User: The target is a gamma-glutamylcyclotransferase family protein from Neoptera.

Target sequence: MSVRYYFFSFRNMSHKVFVYGTLKRNEPNHHWLTDPNNGVGKFIAEGTTKNKYPLIIATKYNIPFLLFSPGNGHYIKGEVYEVDDLMLSKLDILEDHPDFYIREIDDILVKKENETQTLKCWVYFIKNFKPDLLQRRSMDNYSSHGNHGLPYMERSKRDPTYNHKAELTE

Starting minibinder sequence: QEEELEEEAEEFVRLLKEFKAFSKRLLAAMKQGAGDPDFFDNPEYRADLEEYRKMYAYLSEMYEELEKKQEELQ

Reply: Every structure and outcome discussed here comes from computation, and none from measurement.

User: The first variant has aspartate in place of Glu67, in the binder's second helix. What happens?

Reply: Glu67 only grazes the target's Phe7. The variant is level with the starting design in the prediction, so the start remains the incumbent. Asp67 makes no consistent contact with the target. Shortening the acidic side chain probably costs little because its contact was marginal already.

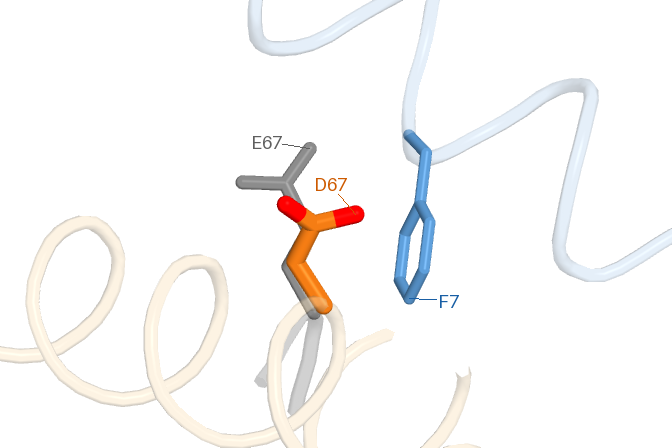
Aspartate in place of Glu67 near target Phe7, with the old side chain gray, the new one orange and the target blue. Here and below, any dashes link polar atoms that lie close in one sampled model; the text counts only contacts that most of the models share.

User: What about phenylalanine in place of Leu16, in the first helix?

Reply: Leu16 rests against the target's Tyr6 and Phe10. The variant comes out ahead in the prediction and becomes the incumbent. Phe16 keeps both partners and also reaches target Ser9 and Met13, while binder Lys20 loses its contact with Met13. The larger, flat side chain likely covers more of this mostly hydrophobic face of the target helix.

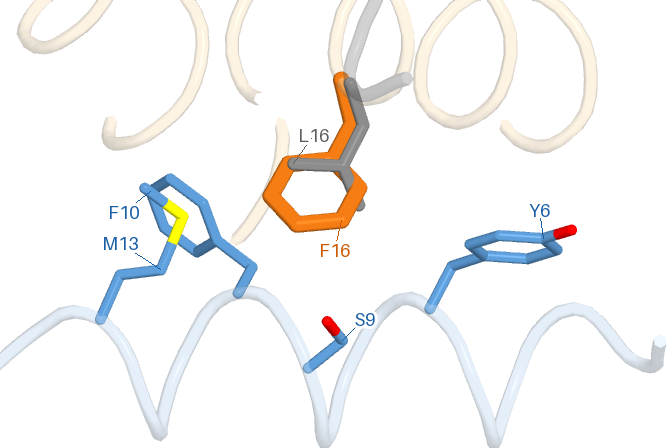
Phenylalanine in place of Leu16, with target Tyr6, Ser9, Phe10 and Met13.

User: How does methionine in place of Phe12 fare, a turn earlier in that helix?

Reply: Phe12 lies against the rings of target Phe7 and Phe10. This substitution is computed to be strongly unfavorable, and phenylalanine stays. Met12 merely brushes target Tyr6. Binder Phe16 and Lys17 both lose Tyr6, and binder Leu59 loses target Phe10. New contacts form from binder Leu5, Ala9 and Tyr56 to target Val3, Tyr6 and Met13, respectively, but do not compensate. A slender, flexible chain seems unable to support the surrounding packing as a ring does.

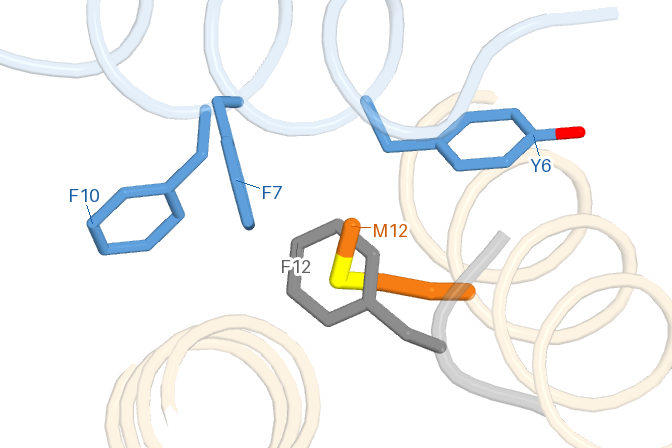
Methionine in place of Phe12, with target Tyr6, Phe7 and Phe10.

User: And methionine in place of Lys17, also in the first helix?

Reply: Lys17 leans on the target's Tyr6. The variant is a poorer predicted binder than the incumbent and is set aside. Met17 touches the same tyrosine, so the contacts do not explain the decline.

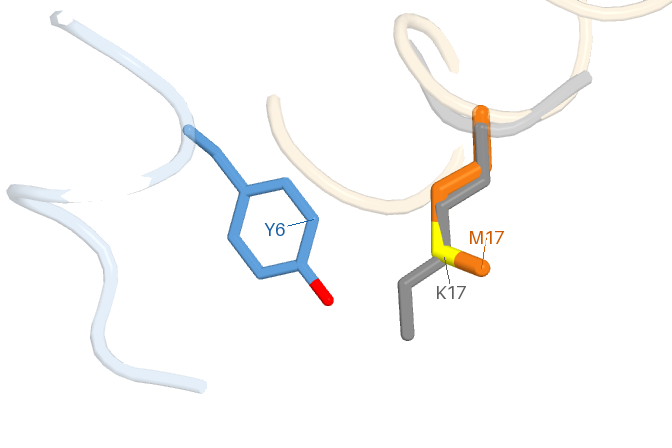
Methionine in place of Lys17, beside target Tyr6.

User: What does tyrosine in place of Phe19 do?

Reply: Phe19, in the first helix, contacts the target's Met13. The variant underperforms in silico by a wide margin and is dropped. Tyr19 still meets Met13, but the binder shifts on the target. Binder Phe12 loses target Phe7, and binder Phe16 exchanges target Tyr6 and Phe10 for Asn12. Binder Lys20 now hydrogen bonds to the backbone of that asparagine, and binder Leu5 touches target Val3. The added hydroxyl needs room and a polar partner, and accommodating it may pull the aromatic cluster out of register.

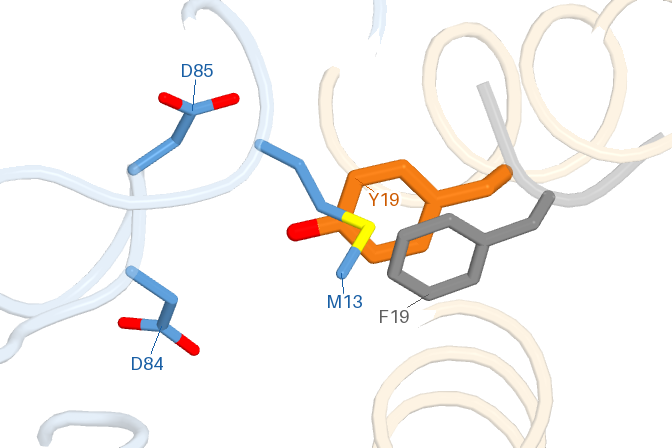
Tyrosine in place of Phe19, with target Met13, Asp84 and Asp85.

User: What is the result with valine in place of Phe12?

Reply: In the incumbent, this first-helix ring sits against target Phe7 and Phe10. The variant comes out far behind in the prediction, so Phe12 is retained. Val12 has no stable contact with the target. Binder Phe16 also loses target Tyr6, binder Leu59 loses target Phe10, and binder Arg53 loses its hydrogen bond to the backbone of target Pro36. Valine is probably too short to reach across. Together with the methionine result, this suggests that hydrophobicity alone is insufficient here.

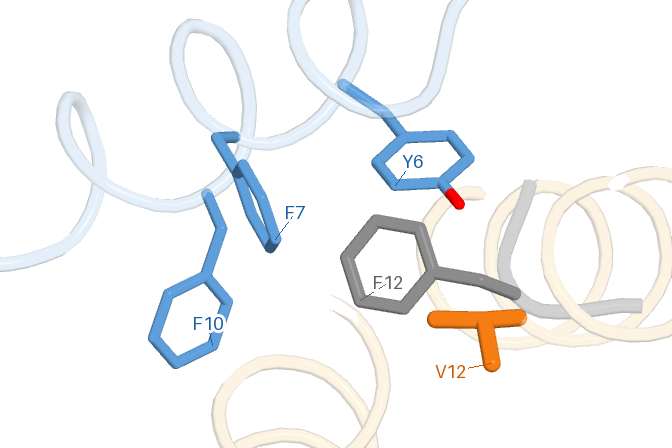
Valine in place of Phe12, with target Tyr6, Phe7 and Phe10.

User: Farther along the first helix, what about glutamine in place of Met30?

Reply: Met30 touches the target's Leu86. The substitution is computed to be about neutral, and the incumbent stands. Gln30 hydrogen bonds to the backbone of Leu86 and lies against target Lys90, while binder Arg53 loses its hydrogen bond to the backbone of target Pro36. Glutamine is similar in length to methionine, and the gains and losses may simply cancel.

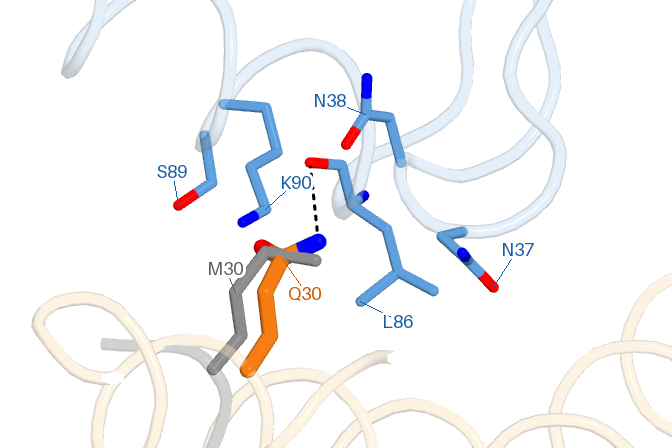
Glutamine in place of Met30, with target Asn37, Asn38, Leu86, Ser89 and Lys90.

User: How does arginine in place of Lys17 compare?

Reply: This first-helix lysine rests on target Tyr6. The variant is inferior by the score and is not carried forward. Arg17 keeps that packing and adds a hydrogen bond to Tyr6, so the contacts offer no clear cause. Neither arginine's positive charge nor methionine's unbranched shape is enough, which may mean the site suits lysine's combination of the two.

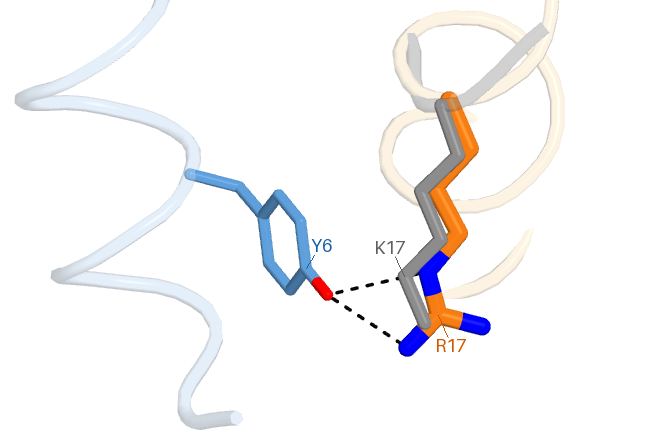
Arginine in place of Lys17, beside target Tyr6.

User: What about histidine in place of Gln70, near the end of the second helix?

Reply: Gln70 contacts the target's Phe7. The variant roughly ties with the incumbent in silico, so glutamine stays. His70 has no lasting contact with the target, which suggests that this peripheral interaction with Phe7 contributes little.

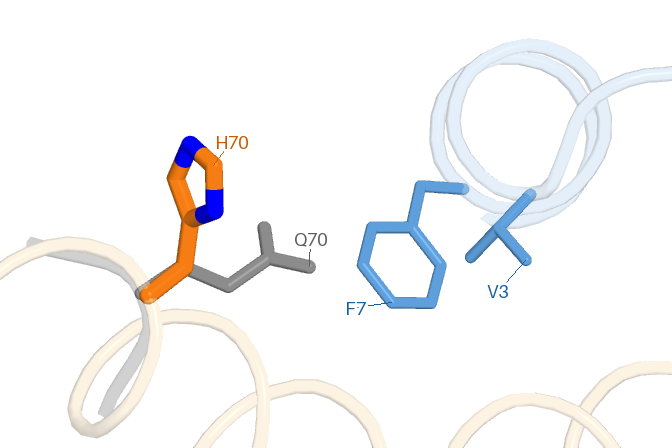
Histidine in place of Gln70, with target Val3 and Phe7.

User: And phenylalanine in place of Tyr56, in the middle of that helix?

Reply: Tyr56 lies against Val40 and Asp84, both in strands of the target. The prediction is essentially unchanged, and the incumbent keeps its tyrosine. Phe56 still touches Asp84 and meets target Phe10 instead of Val40. The ring appears to provide comparable packing with or without its hydroxyl.

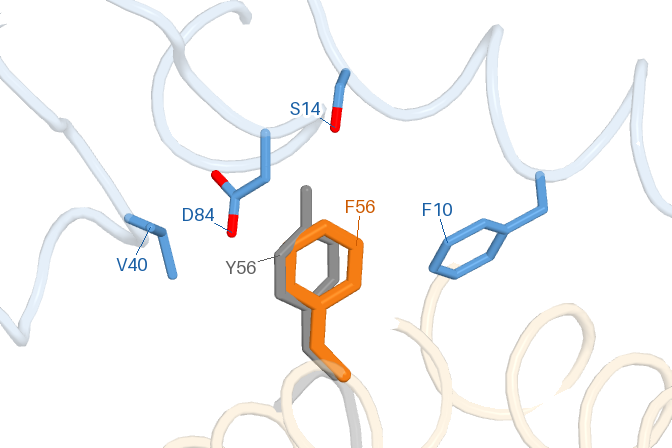
Phenylalanine in place of Tyr56, with target Phe10, Ser14, Val40 and Asp84.

User: What happens with tryptophan in place of Phe12?

Reply: Phe12 reaches from the first helix to target Phe7 and Phe10. The variant is a better predicted binder and becomes the incumbent, carrying Trp12 alongside Phe16. Trp12 holds both target rings and adds Tyr6. Its broad indole likely spans this aromatic patch more fully. That fits the large setbacks with methionine and valine, neither of which offers a wide, rigid surface.

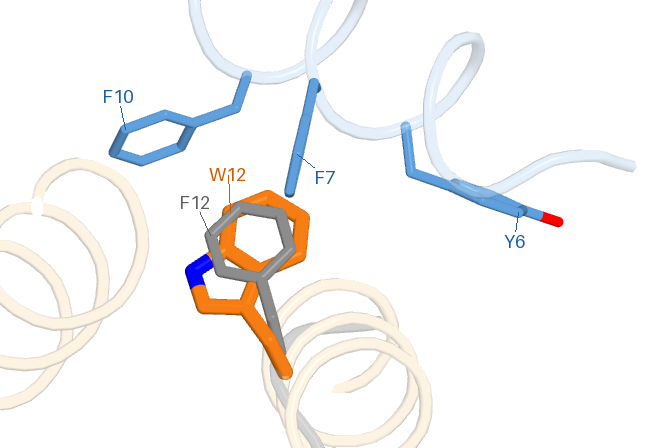
Tryptophan in place of Phe12, with target Tyr6, Phe7 and Phe10.

User: What about tryptophan in place of Phe40, in the loop between the binder's helices?

Reply: Phe40 rests on the target's Lys90. The variant is on a par with the incumbent by the score and is not adopted. Trp40 touches both Lys90 and target Ile93. Binder Leu27 gains target Asp85, and binder Leu49 gains target Leu86. However, binder Tyr52 loses its hydrogen bond to target Asp84, and binder Leu59 parts from target Phe10. Those losses may offset the extra packing.

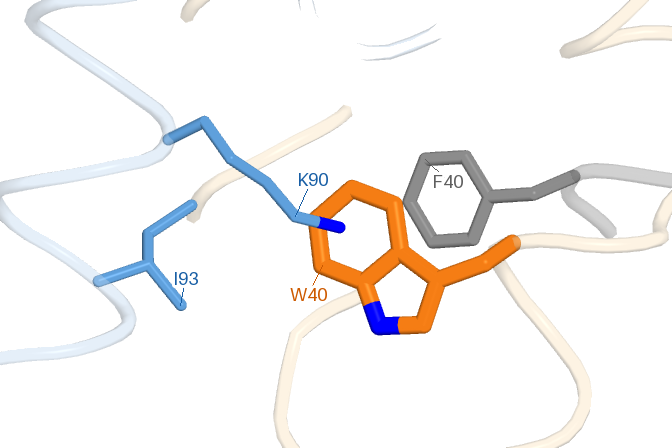
Tryptophan in place of Phe40, with target Lys90 and Ile93.

User: How does methionine in place of Leu49 fare?

Reply: Leu49, in the second helix, contacts the target's Asn37. The variant outperforms the incumbent in silico, so Met49 is carried forward with Trp12 and Phe16. It keeps Asn37 and extends to target Leu86. Binder Tyr45 also settles against Asn37 and hydrogen bonds to its backbone. The longer, flexible side chain probably bridges these two parts of the target more easily than branched leucine does.

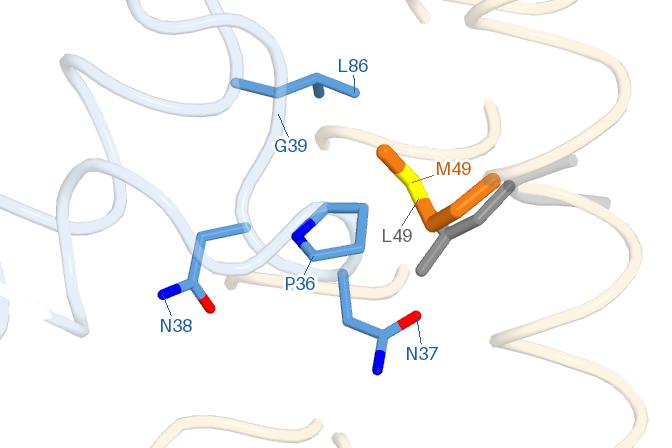
Methionine in place of Leu49, with target Pro36, Asn37, Asn38, Gly39 and Leu86.

User: What does lysine in place of Gln32 do?

Reply: Gln32, late in the first helix, has no regular partner on the target. The substitution is computed to make little difference and is left out. Lys32 finds no partner either, although binder Ser60 loses contact with target Phe10. The new charge presumably lies too far from the interface to matter.

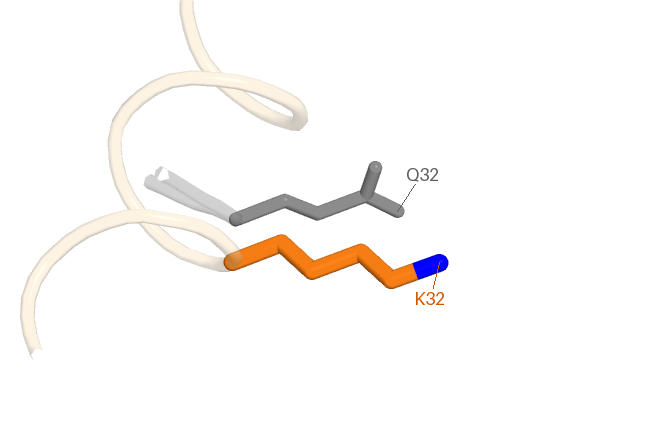
Lysine in place of Gln32, with no target residue near enough to be drawn.

User: And isoleucine in place of Val13?

Reply: Val13, in the first helix, sits against target Val3 and Tyr6. The variant comes out about even in the prediction, and valine stays. Ile13 touches the same residues, while binder Ser60 loses target Phe10. The slightly larger branched side chain seems to fit without reaching anything new.

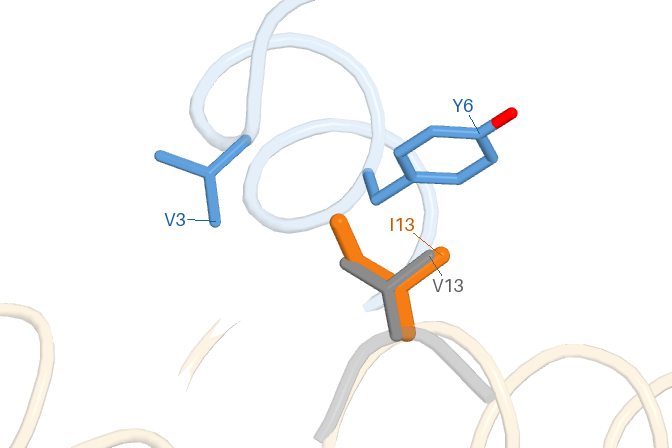
Isoleucine in place of Val13, with target Val3 and Tyr6.

User: What is the result with lysine in place of Ser60, in the second helix?

Reply: Ser60 touches the target's Phe10. The variant is a comparable predicted binder, so the incumbent holds. Lys60 preserves that contact and forms a salt bridge with target Glu82. The charge pair may only repay the cost of shedding water and restraining a long side chain.

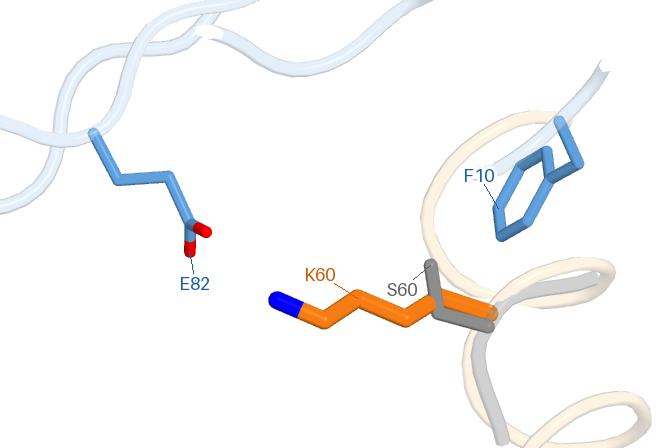
Lysine in place of Ser60, with target Phe10 and Glu82.

User: How does tyrosine in place of Phe40 compare?

Reply: In the incumbent, this loop residue lies against target Lys90, and its backbone hydrogen bonds to target Asn37. The variant performs much the same in silico, and phenylalanine is retained. Tyr40 both packs against Lys90 and hydrogen bonds to it, but the bond to Asn37 is absent. Trading one polar interaction for another plausibly leaves little net change.

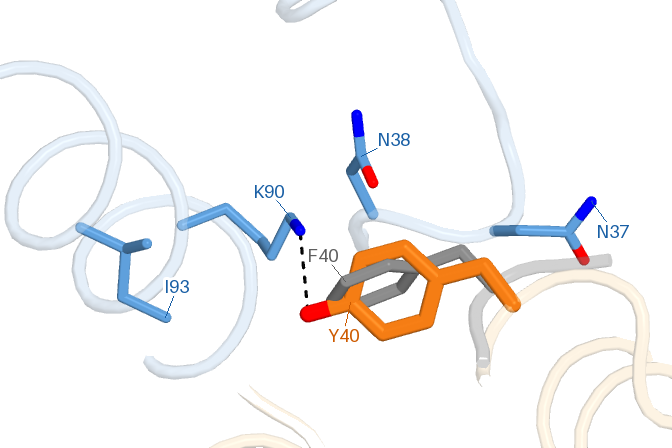
Tyrosine in place of Phe40, with target Asn37, Asn38, Lys90 and Ile93.

User: What about phenylalanine in place of Leu59?

Reply: Leu59 meets target Phe10 from the second helix. The substitution is computed to be unfavorable, so leucine stays. Phe59 still touches Phe10, and binder Phe19 now does too, but binder Trp12 loses it and binder Ala9 loses target Val3. Another ring probably crowds the cluster and displaces the tryptophan from part of its seat.

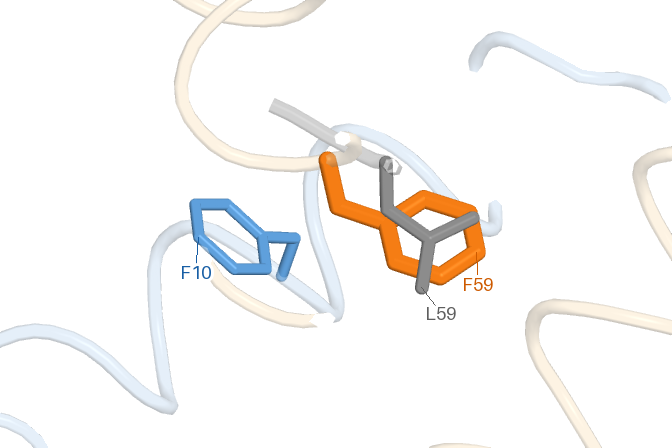
Phenylalanine in place of Leu59, beside target Phe10.

User: Which design is best overall?

Reply: It is the incumbent with tryptophan in place of Phe12, phenylalanine in place of Leu16 and methionine in place of Leu49. It comes out far ahead of the starting design in the prediction, and its interface is modelled with confidence.

Final sequence: QEEELEEEAEEWVRLFKEFKAFSKRLLAAMKQGAGDPDFFDNPEYRADMEEYRKMYAYLSEMYEELEKKQEELQ

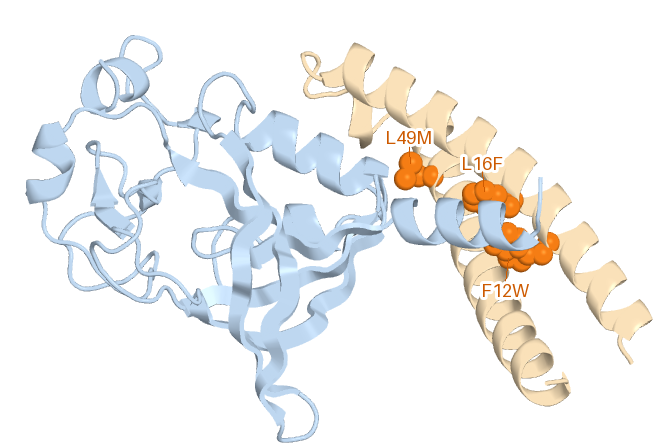
The whole final complex, with the target pale blue, the binder pale orange and the side chains that differ from the start shown as orange spheres.

User: What does this target want from a binder?

Reply: The predictions favor broad aromatic coverage of the target helix bearing Tyr6, Phe7, Phe10 and Met13. On the binder, that means tryptophan at position 12 and phenylalanine at 16 and 19, supported by lysine at 17, leucine at 59 and valine or isoleucine at 13. Binder Tyr63 also contacts this helix, though no variant tests it.

At the other patch, around target Asn37, Leu86 and Lys90, they favor a flexible methionine at binder position 49 that reaches both Asn37 and Leu86. Binder Leu26, Leu27 and Tyr52, also untested, surround that leucine in the model. There is more freedom at binder position 30, which accepts methionine or glutamine, and at 40 and 56, which tolerate the aromatic alternatives tried.

The predictions argue against smaller, nonaromatic side chains at binder position 12, a ring hydroxyl at 19, methionine or arginine at 17, and an added ring at 59. New polar contacts from positions 17, 30, 40 and 60 bring no computed gain. What the predictions favor is wider hydrophobic packing that leaves the aromatic cluster intact.